The target is Sigma-70 region 2 from Cyanophyceae.

Target sequence: MNTPVKQNVKLETLKLFQEYEKNPKTRLRNKILELNFGLVRREAHHWVHQCPESYEDLVQVGSLGLIRAIERFSIGKGHAFSSFAIPYIRGEIQHYLREKNIQFVFPDAG

Starting binder, an 84-residue minibinder: MERAPRMTRREIRALLKLARRRARRNGIPGFGTGRNVIEAFTAAAAENPGAFDETDRELLEFLLDRLAEYDERQARRARRRRRR

Modelled complex:
Amino acid sequence: MNTPVKQNVKLETLKLFQEYEKNPKTRLRNKILELNFGLVRREAHHWVHQCPESYEDLVQVGSLGLIRAIERFSIGKGHAFSSFAIPYIRGEIQHYLREKNIQFVFPDAG
Amino acid sequence: MERAPRMTRREIRALLKLARRRARRNGIPGFGTGRNVIEAFTAAAAENPGAFDETDRELLEFLLDRLAEYDERQARRARRRRRR
Repeated sequence: MNTPVKQNVKLETLKLFQEYEKNPKTRLRNKILELNFGLVRREAHHWVHQCPESYEDLVQVGSLGLIRAIERFSIGKGHAFSSFAIPYIRGEIQHYLREKNIQFVFPDAG
Repeated sequence: MERAPRMTRREIRALLKLARRRARRNGIPGFGTGRNVIEAFTAAAAENPGAFDETDRELLEFLLDRLAEYDERQARRARRRRRR
């Protein structure tokens, strides 16, 4: 069952990407970033209990992933933005943890 | 009904750190607080007009505005709690 919060974010995100594809202004990117920040929050919360890194550091690197996903996302390819963005966010966090030589458990390759 | 959660102070500060890292790649030294970052951008723009990335300045200004709004809301809440 969809909650009103998820429904509002999905619709607003679609509207913003429609504008962003026509006119890729930084202001629109920043709106999409803020609206979808919950994706970064979820990933950072998952990792904060599995490594010694602070929540703030995990959010920092995950946000880079979200920004990269926003800049690369295309409406017409049939993917939901959240599904497109999560690998970018997770990849940045995992890269960061690897750079710091932090032991962690990778999910199975799927 | 829940609204989308606003960014917390910690989250805004994390994005400011990201914005400072991007500024450093453009030759602007990274500093601790957001005020120091704005001062660094101002100095870099004065020395090298045209080397300054408008996108990074807009992101920093947006994040500093969100931080100020957050701090304002917390100050108002603290006053209301003290009155009671």

All structures and binding changes here are computed predictions for each variant, and none has been measured.

The first design makes the binder edits Glu11Trp and Leu59Tyr and is predicted to bind worse than the starting sequence. Glu11, in the binder's first helix, lies against target Phe37 and Tyr55, forms a salt bridge with target Arg41 and hydrogen bonds to Tyr55. Leu59, in the third helix, only grazes target Arg29 and Asn30. The variant cannot be placed reliably, so its contacts are unknown. Losing the carboxylate that pairs with Arg41 is a plausible cause, though either edit could contribute.

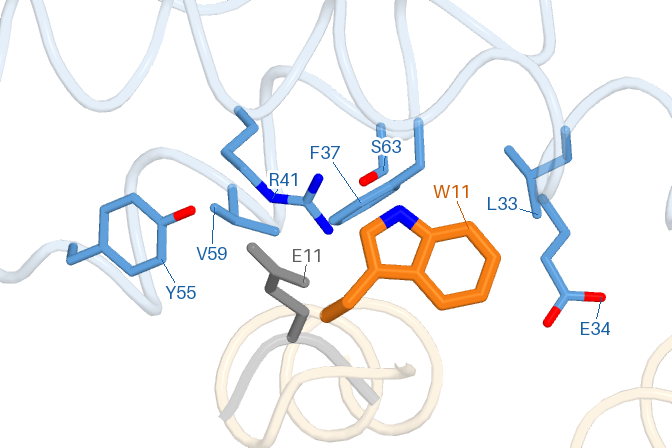
Glu11Trp overlaid on the earlier pose near target Phe37, Arg41 and Tyr55, with the old side chain gray, the new one orange and target residues blue. In every panel, a dashed line is a polar contact in that particular model; a bond that most other predictions lack is treated as absent in the text.

Ala4Ile with Glu11Asn also lowers predicted affinity, so the starting sequence remains the current lead. Binder Ala4, in the N-terminal loop, has only glancing contact with target Val5 and Val9. Asparagine at position 11 can still hydrogen bond, but it is shorter than glutamate and has no charge to offer target Arg41. This may explain the loss, although the pose is uncertain and the two edits cannot be separated.

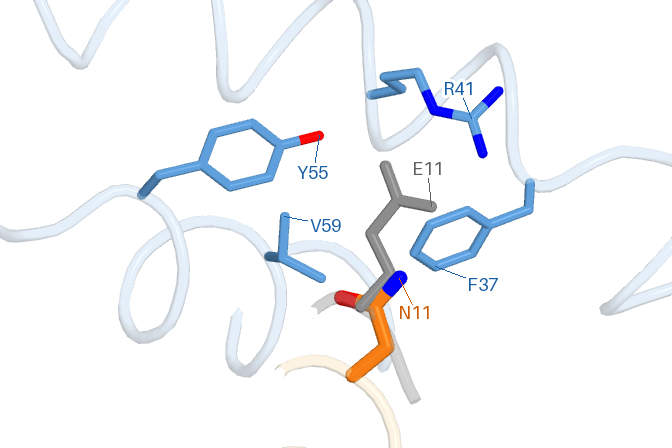
Glu11Asn on the earlier pose, with target Phe37, Arg41, Tyr55 and Val59.

Pro5Leu, on its own, is predicted to be harmless but brings no gain. In the current lead, this loop proline sits at the edge of the interface, just brushing target Arg41. The model gives no dependable placement for the leucine variant, and the edit is not kept.

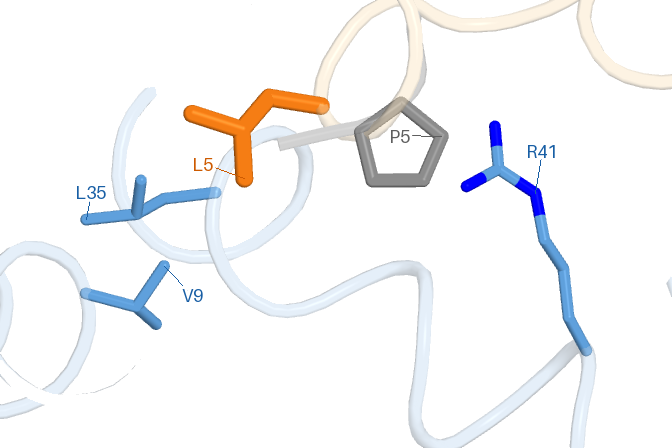
Pro5Leu beside target Val9, Leu35 and Arg41.

Pairing Glu11Met with Thr55His is predicted to destabilize the complex. Methionine could in principle lie against target Phe37 and Tyr55, but it cannot form a salt bridge with Arg41. Binder Thr55, in the loop before the third helix, touches and hydrogen bonds to target Thr26. Both edits therefore disturb polar contacts, and without a trustworthy pose the loss cannot be assigned to one of them.

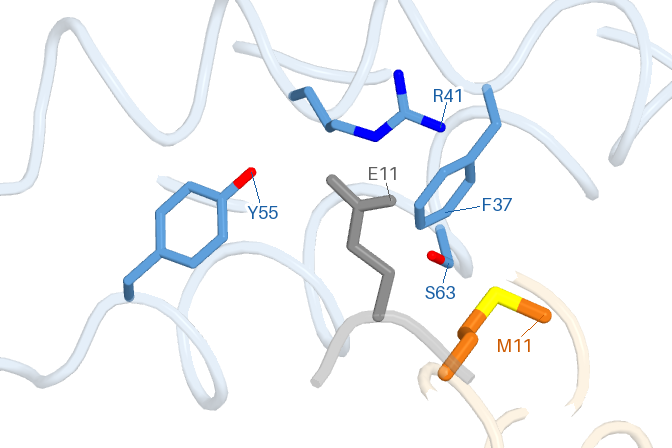
Glu11Met among target Phe37, Arg41, Tyr55 and Ser63.

The single edit Phe62Arg is a predicted loss. Phe62, in the binder's third helix, rests against target Asn30 and Glu34. An arginine might seem a natural partner for that glutamate, but binder Arg66 already pairs with it. The variant's pose is unresolved, so it is only an inference that the flat, nonpolar ring covers this patch better than a flexible, charged chain.

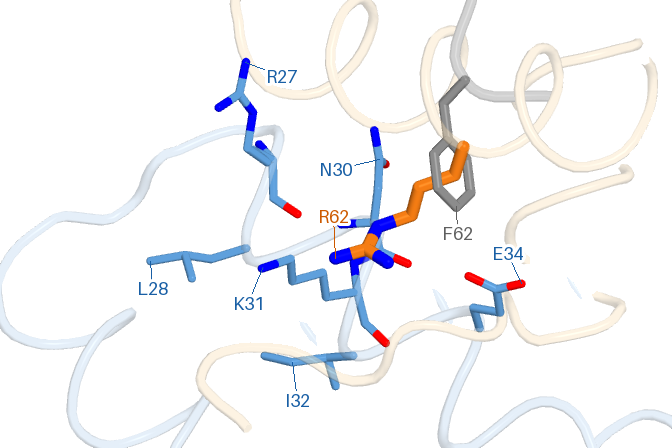
Phe62Arg overlaid on the earlier pose, near target Asn30, Lys31 and Glu34.

A design carrying Leu59Trp and Glu69Lys is predicted to bind better and becomes the current lead. Where binder Leu59 only skimmed target Arg29 and Asn30, the larger tryptophan reaches target Ile67. An indole against a branched aliphatic side chain is a good way to bury hydrophobic surface. Binder position 69 makes no lasting contact as either glutamate or lysine, which makes Trp59 the likelier source of the gain, though a charge effect is possible. Both edits are carried forward.

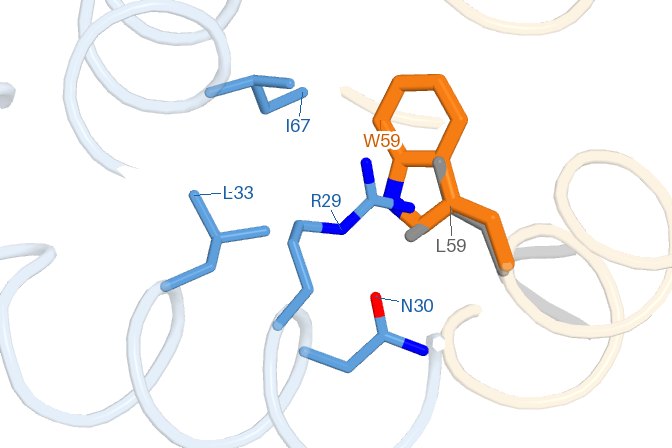
Leu59Trp with target Arg29, Asn30, Leu33 and Ile67.

Predicted affinity falls with Arg10Leu and Phe62Tyr. In the current lead, binder Arg10 extends from the first helix to touch target Tyr55 and form a salt bridge with Glu56, a pairing that leucine cannot make. Tyrosine keeps the ring at position 62 but adds a hydroxyl that needs a partner or room near target Asn30 and Glu34. No reliable pose emerges to show which change matters more.

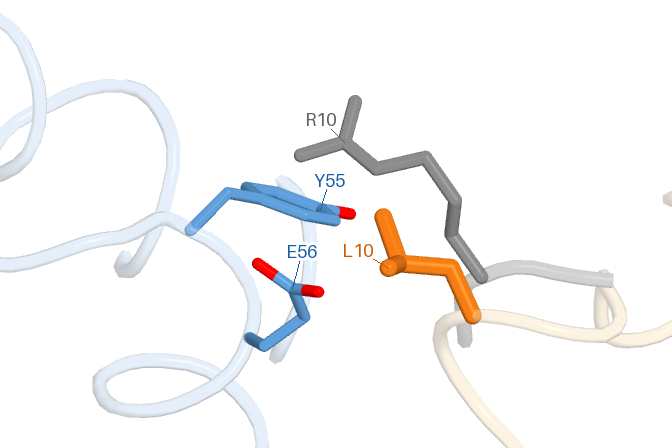
Arg10Leu next to target Tyr55 and Glu56.

Leu15Trp together with Phe62Asn is predicted to bind far worse. Binder Leu15, in the first helix, makes only light contact with target Phe37 and Ser63, but that need not mean there is room for a tryptophan. Asparagine at position 62 meanwhile gives up the ring that covers target Asn30 and Glu34. Crowding at one site and lost packing at the other could both contribute, but the model cannot settle on a pose.

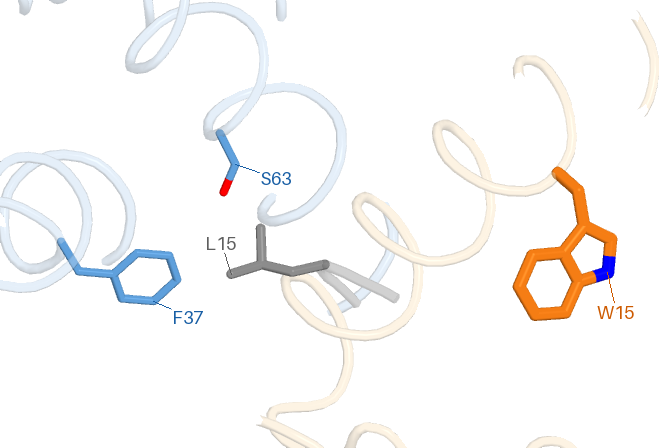
Leu15Trp on the earlier pose, beside target Phe37 and Ser63.

Arg6Ala and Arg35Pro together give a large predicted gain, and both enter the current lead. Binder position 6 hydrogen bonds to target Arg41 through its backbone before and after the edit, while loop position 35 has no persistent target contact in either form. Elsewhere, binder Pro5 gains a backbone hydrogen bond to Arg41, and binder Glu58 loses its hydrogen bond to target Thr26. Removing a positive charge near Arg41 may let the N-terminal loop settle against it, and proline may stiffen the other loop. Neither edit is tested alone, so the credit stays with the pair.

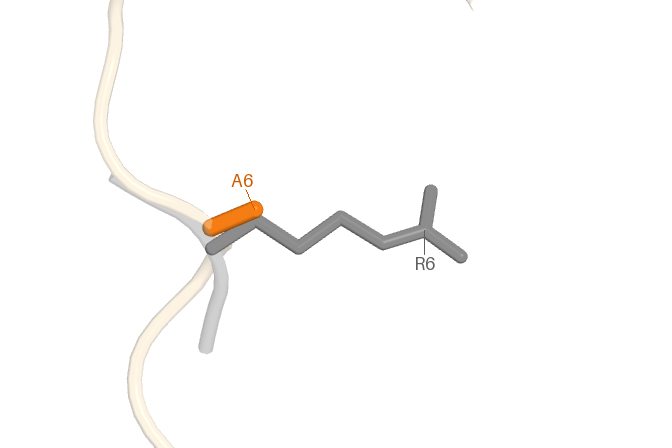
Arg6Ala, with no target residue close enough to be drawn.

Pro5Asn is predicted to be very harmful. The backbone hydrogen bond from binder Pro5 to target Arg41 gives way to one between the asparagine and the backbone of target Leu35, and binder Glu58 regains its bond to target Thr26. Proline probably holds the loop in a shape that presents its backbone to Arg41. Leucine was tolerated here earlier, but in a binder that had not yet formed this bond.

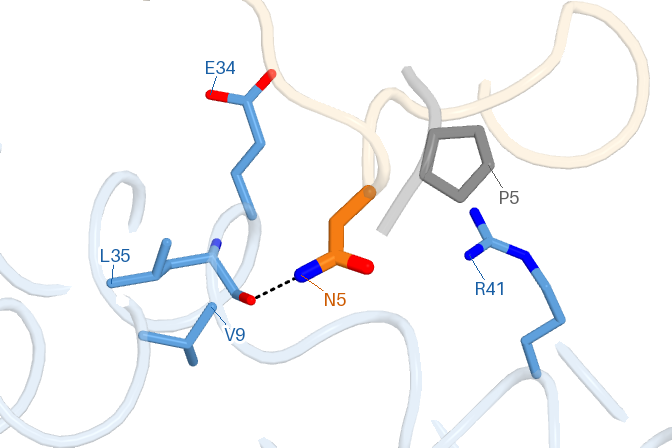
Pro5Asn near target Val9, Glu34, Leu35 and Arg41.

With Glu11Val and Arg22Trp, predicted affinity drops sharply. Binder Arg22, farther along the first helix, has no regular contact with the target, whereas Glu11 still engages target Phe37, Arg41 and Tyr55. Valine is short, uncharged and less favorable in a helix, so it is the more obvious suspect. The variant has no credible placement, however, and the tryptophan may share the blame.

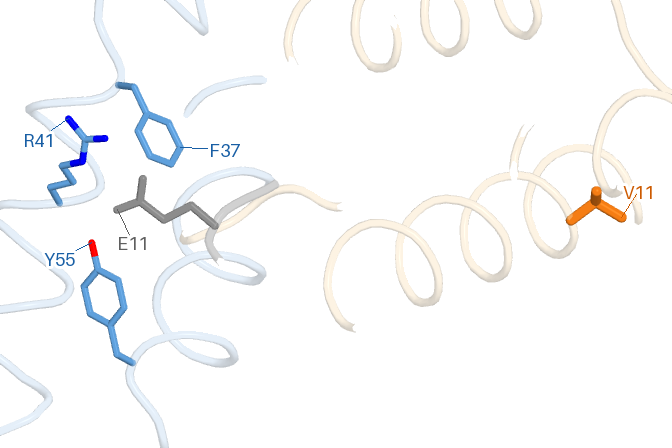
Glu11Val overlaid on the earlier pose, with target Phe37, Arg41 and Tyr55.

Combining Ala6Ile and Leu15Val is predicted to destabilize the complex severely. Binder Ala6 binds target Arg41 through its backbone, and a bulky, β-branched isoleucine could alter that loop's shape. Binder Leu15 lies just within reach of target Phe37, Val59 and Ser63, and a shorter valine would probably pull away from them. Both explanations are tentative, since the binder's position is uncertain.

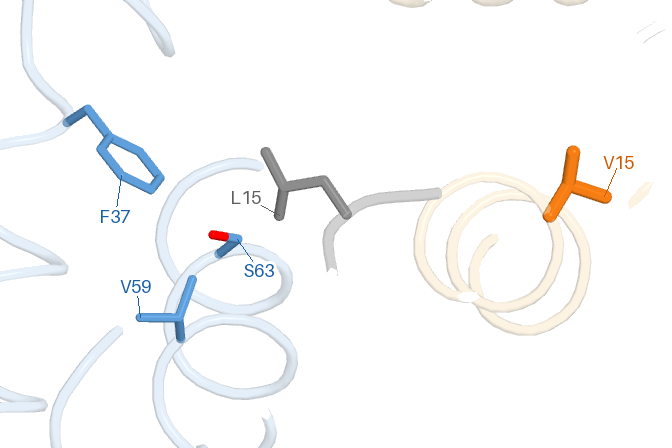
Leu15Val on the earlier pose, near target Phe37, Val59 and Ser63.

Thr55Ile is predicted to be helpful and joins the current lead. Binder position 55 loses its packing and hydrogen bond with target Thr26, and the isoleucine finds no steady partner of its own. The new contacts appear elsewhere: binder Leu15 settles against target Val59, while binder Glu54 touches target Ile67 and makes a backbone hydrogen bond with Arg29. The benefit seems indirect, perhaps because releasing Thr26 lets the loop and the rest of the binder seat differently.

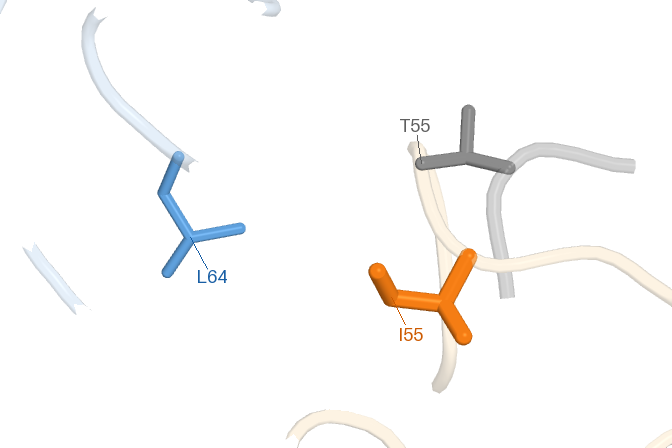
Thr55Ile near target Leu64, with the old binder laid onto the new pose.

Glu58Ile is predicted to bind worse. This third-helix residue trades contact with target Thr26 for packing against target Arg29 and Ile67, and the whole binder shifts. Binder Leu15 picks up target Glu56 and Gln60, and binder Leu18 also meets Glu56. However, binder Ala6 loses its backbone bond to target Arg41, Arg10 loses its salt bridge with target Glu56, and Glu11 comes off target Phe37. The new hydrophobic contact apparently costs more around the first helix than it earns locally.

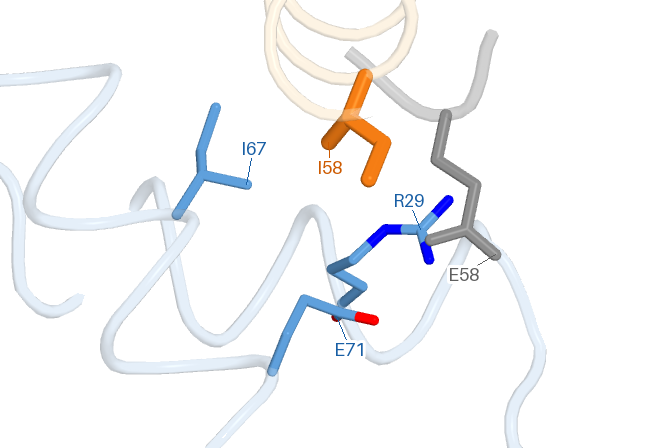
Glu58Ile with target Arg29, Ile67 and Glu71, the old binder overlaid on the new pose.

Pro5Asn with Met7Leu is a large predicted loss. Leucine at binder position 7 lies against target Phe37 as methionine did, while Asn5 again gives up the backbone bond to target Arg41 and rests on Leu35. Binder Arg3 also loses its salt bridge with target Glu12, and binder Glu11 and Asp56 lose their packing on target Tyr55 and Thr26, respectively. Pro5Asn was already very damaging alone, so this says little about Leu7 beyond its failure to rescue the design.

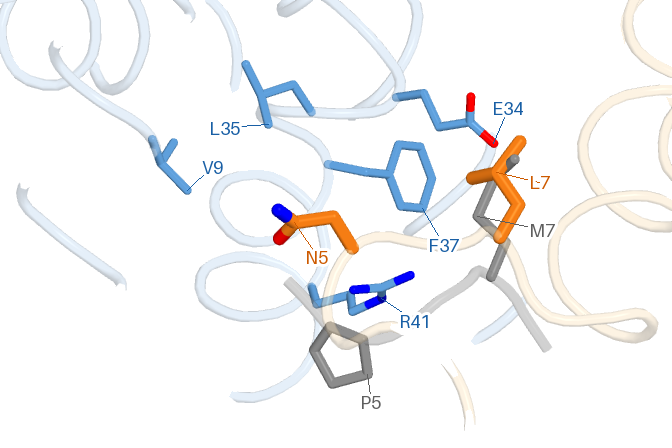
Met7Leu and Pro5Asn with target Val9, Leu35, Phe37 and Arg41.

The neighboring edits Arg10Glu and Glu11Leu are predicted to bind much worse. The first puts a negative charge where binder Arg10 paired with the negative target Glu56, and the second removes the partner of target Arg41. Disrupting both salt bridges is a reasonable explanation, although no reliable pose is available to support it.

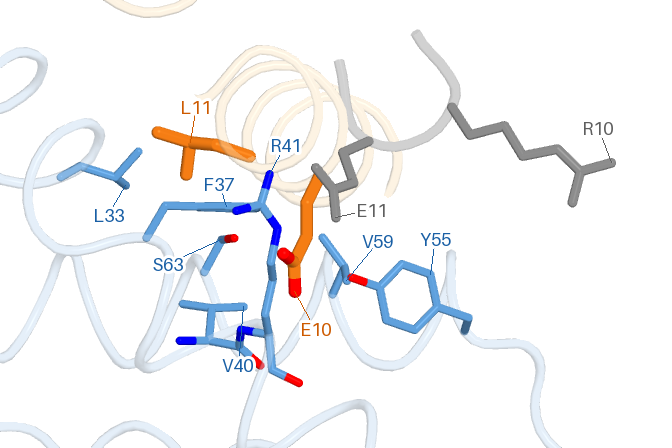
Arg10Glu and Glu11Leu on the earlier pose, with target Phe37, Arg41 and Tyr55.

Thr42Ala lowers predicted affinity. This position in the binder's second helix has no sustained target contact before or after the edit, so the contacts do not explain the result. An effect on the binder's own fold is possible.

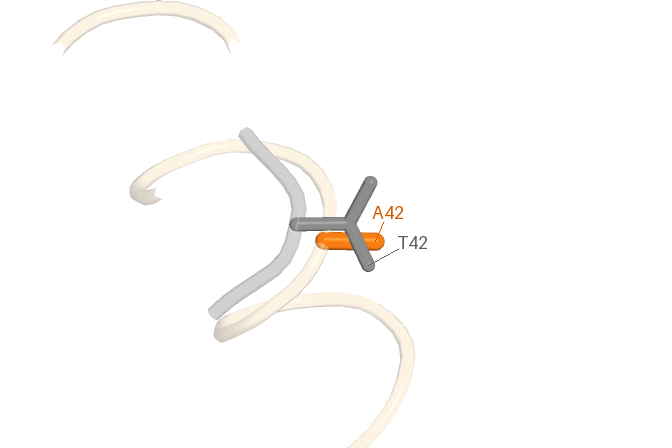
Thr42Ala, with no target residue near enough to be shown.

Met7Glu with Arg10Met is predicted to be strongly harmful. Glutamate puts a charge where binder Met7 offered a nonpolar surface to target Phe37, and methionine at position 10 cannot keep the salt bridge with target Glu56. Each edit looks poorly matched to its partner, but the pose is too uncertain to apportion the loss.

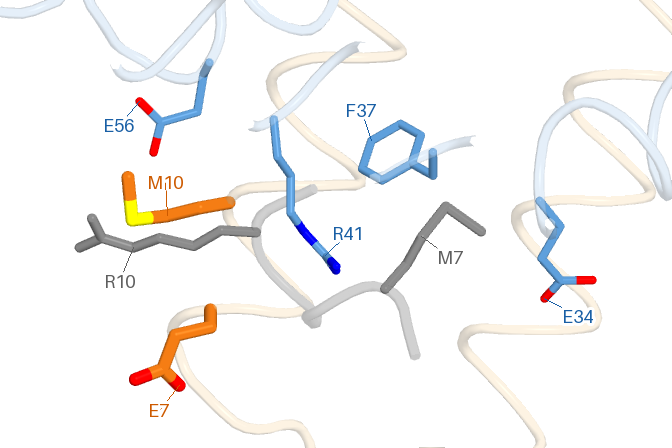
Met7Glu and Arg10Met overlaid on the earlier pose, with target Glu34, Phe37, Arg41 and Glu56.

The best design overall carries Arg6Ala, Arg35Pro, Thr55Ile, Leu59Trp and Glu69Lys. It is predicted to bind far better than the starting sequence, and its interface is modelled with confidence.

Final sequence: MERAPAMTRREIRALLKLARRRARRNGIPGFGTGPNVIEAFTAAAAENPGAFDEIDREWLEFLLDRLAKYDERQARRARRRRRR

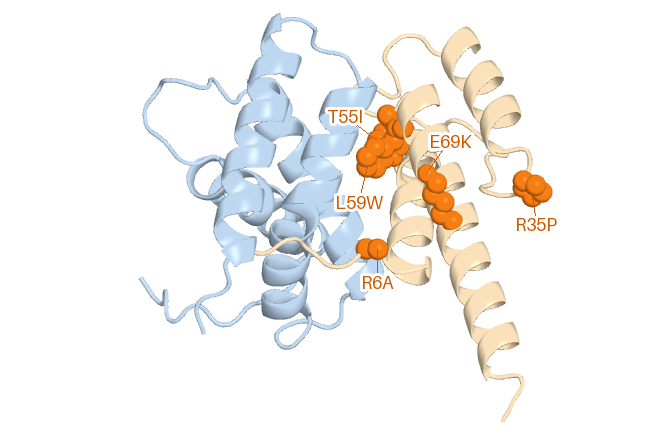
The final complex, with the target pale blue, the binder pale orange and side chains that differ from the start as orange spheres.

For this target, the predictions favor a binder that surrounds target Arg41 with hydrogen bond acceptors: the backbone of Pro5 and Ala6, and the carboxylate of Glu11, which also bonds to target Tyr55. They favor a positive side chain at binder position 10 for target Glu56, and nonpolar ones at 7 and 15 for target Phe37 and Val59. Every design that replaces Arg10 or Glu11 is predicted to bind worse, though each also carries a second edit. Along the third helix, the preferred residues are tryptophan at 59 against target Leu33 and Ile67, and phenylalanine at 62 over target Asn30 and Glu34. Binder Arg3, Arg21 and Arg66 add salt bridges with target Glu12, Asp57 and Glu34, respectively, but are never varied.

The predictions argue against asparagine at binder position 5, arginine at 62, and isoleucine at 58, where extra packing comes with a shift away from established contacts. They also favor keeping Ile55 and Thr42, even though neither holds a steady contact with the target.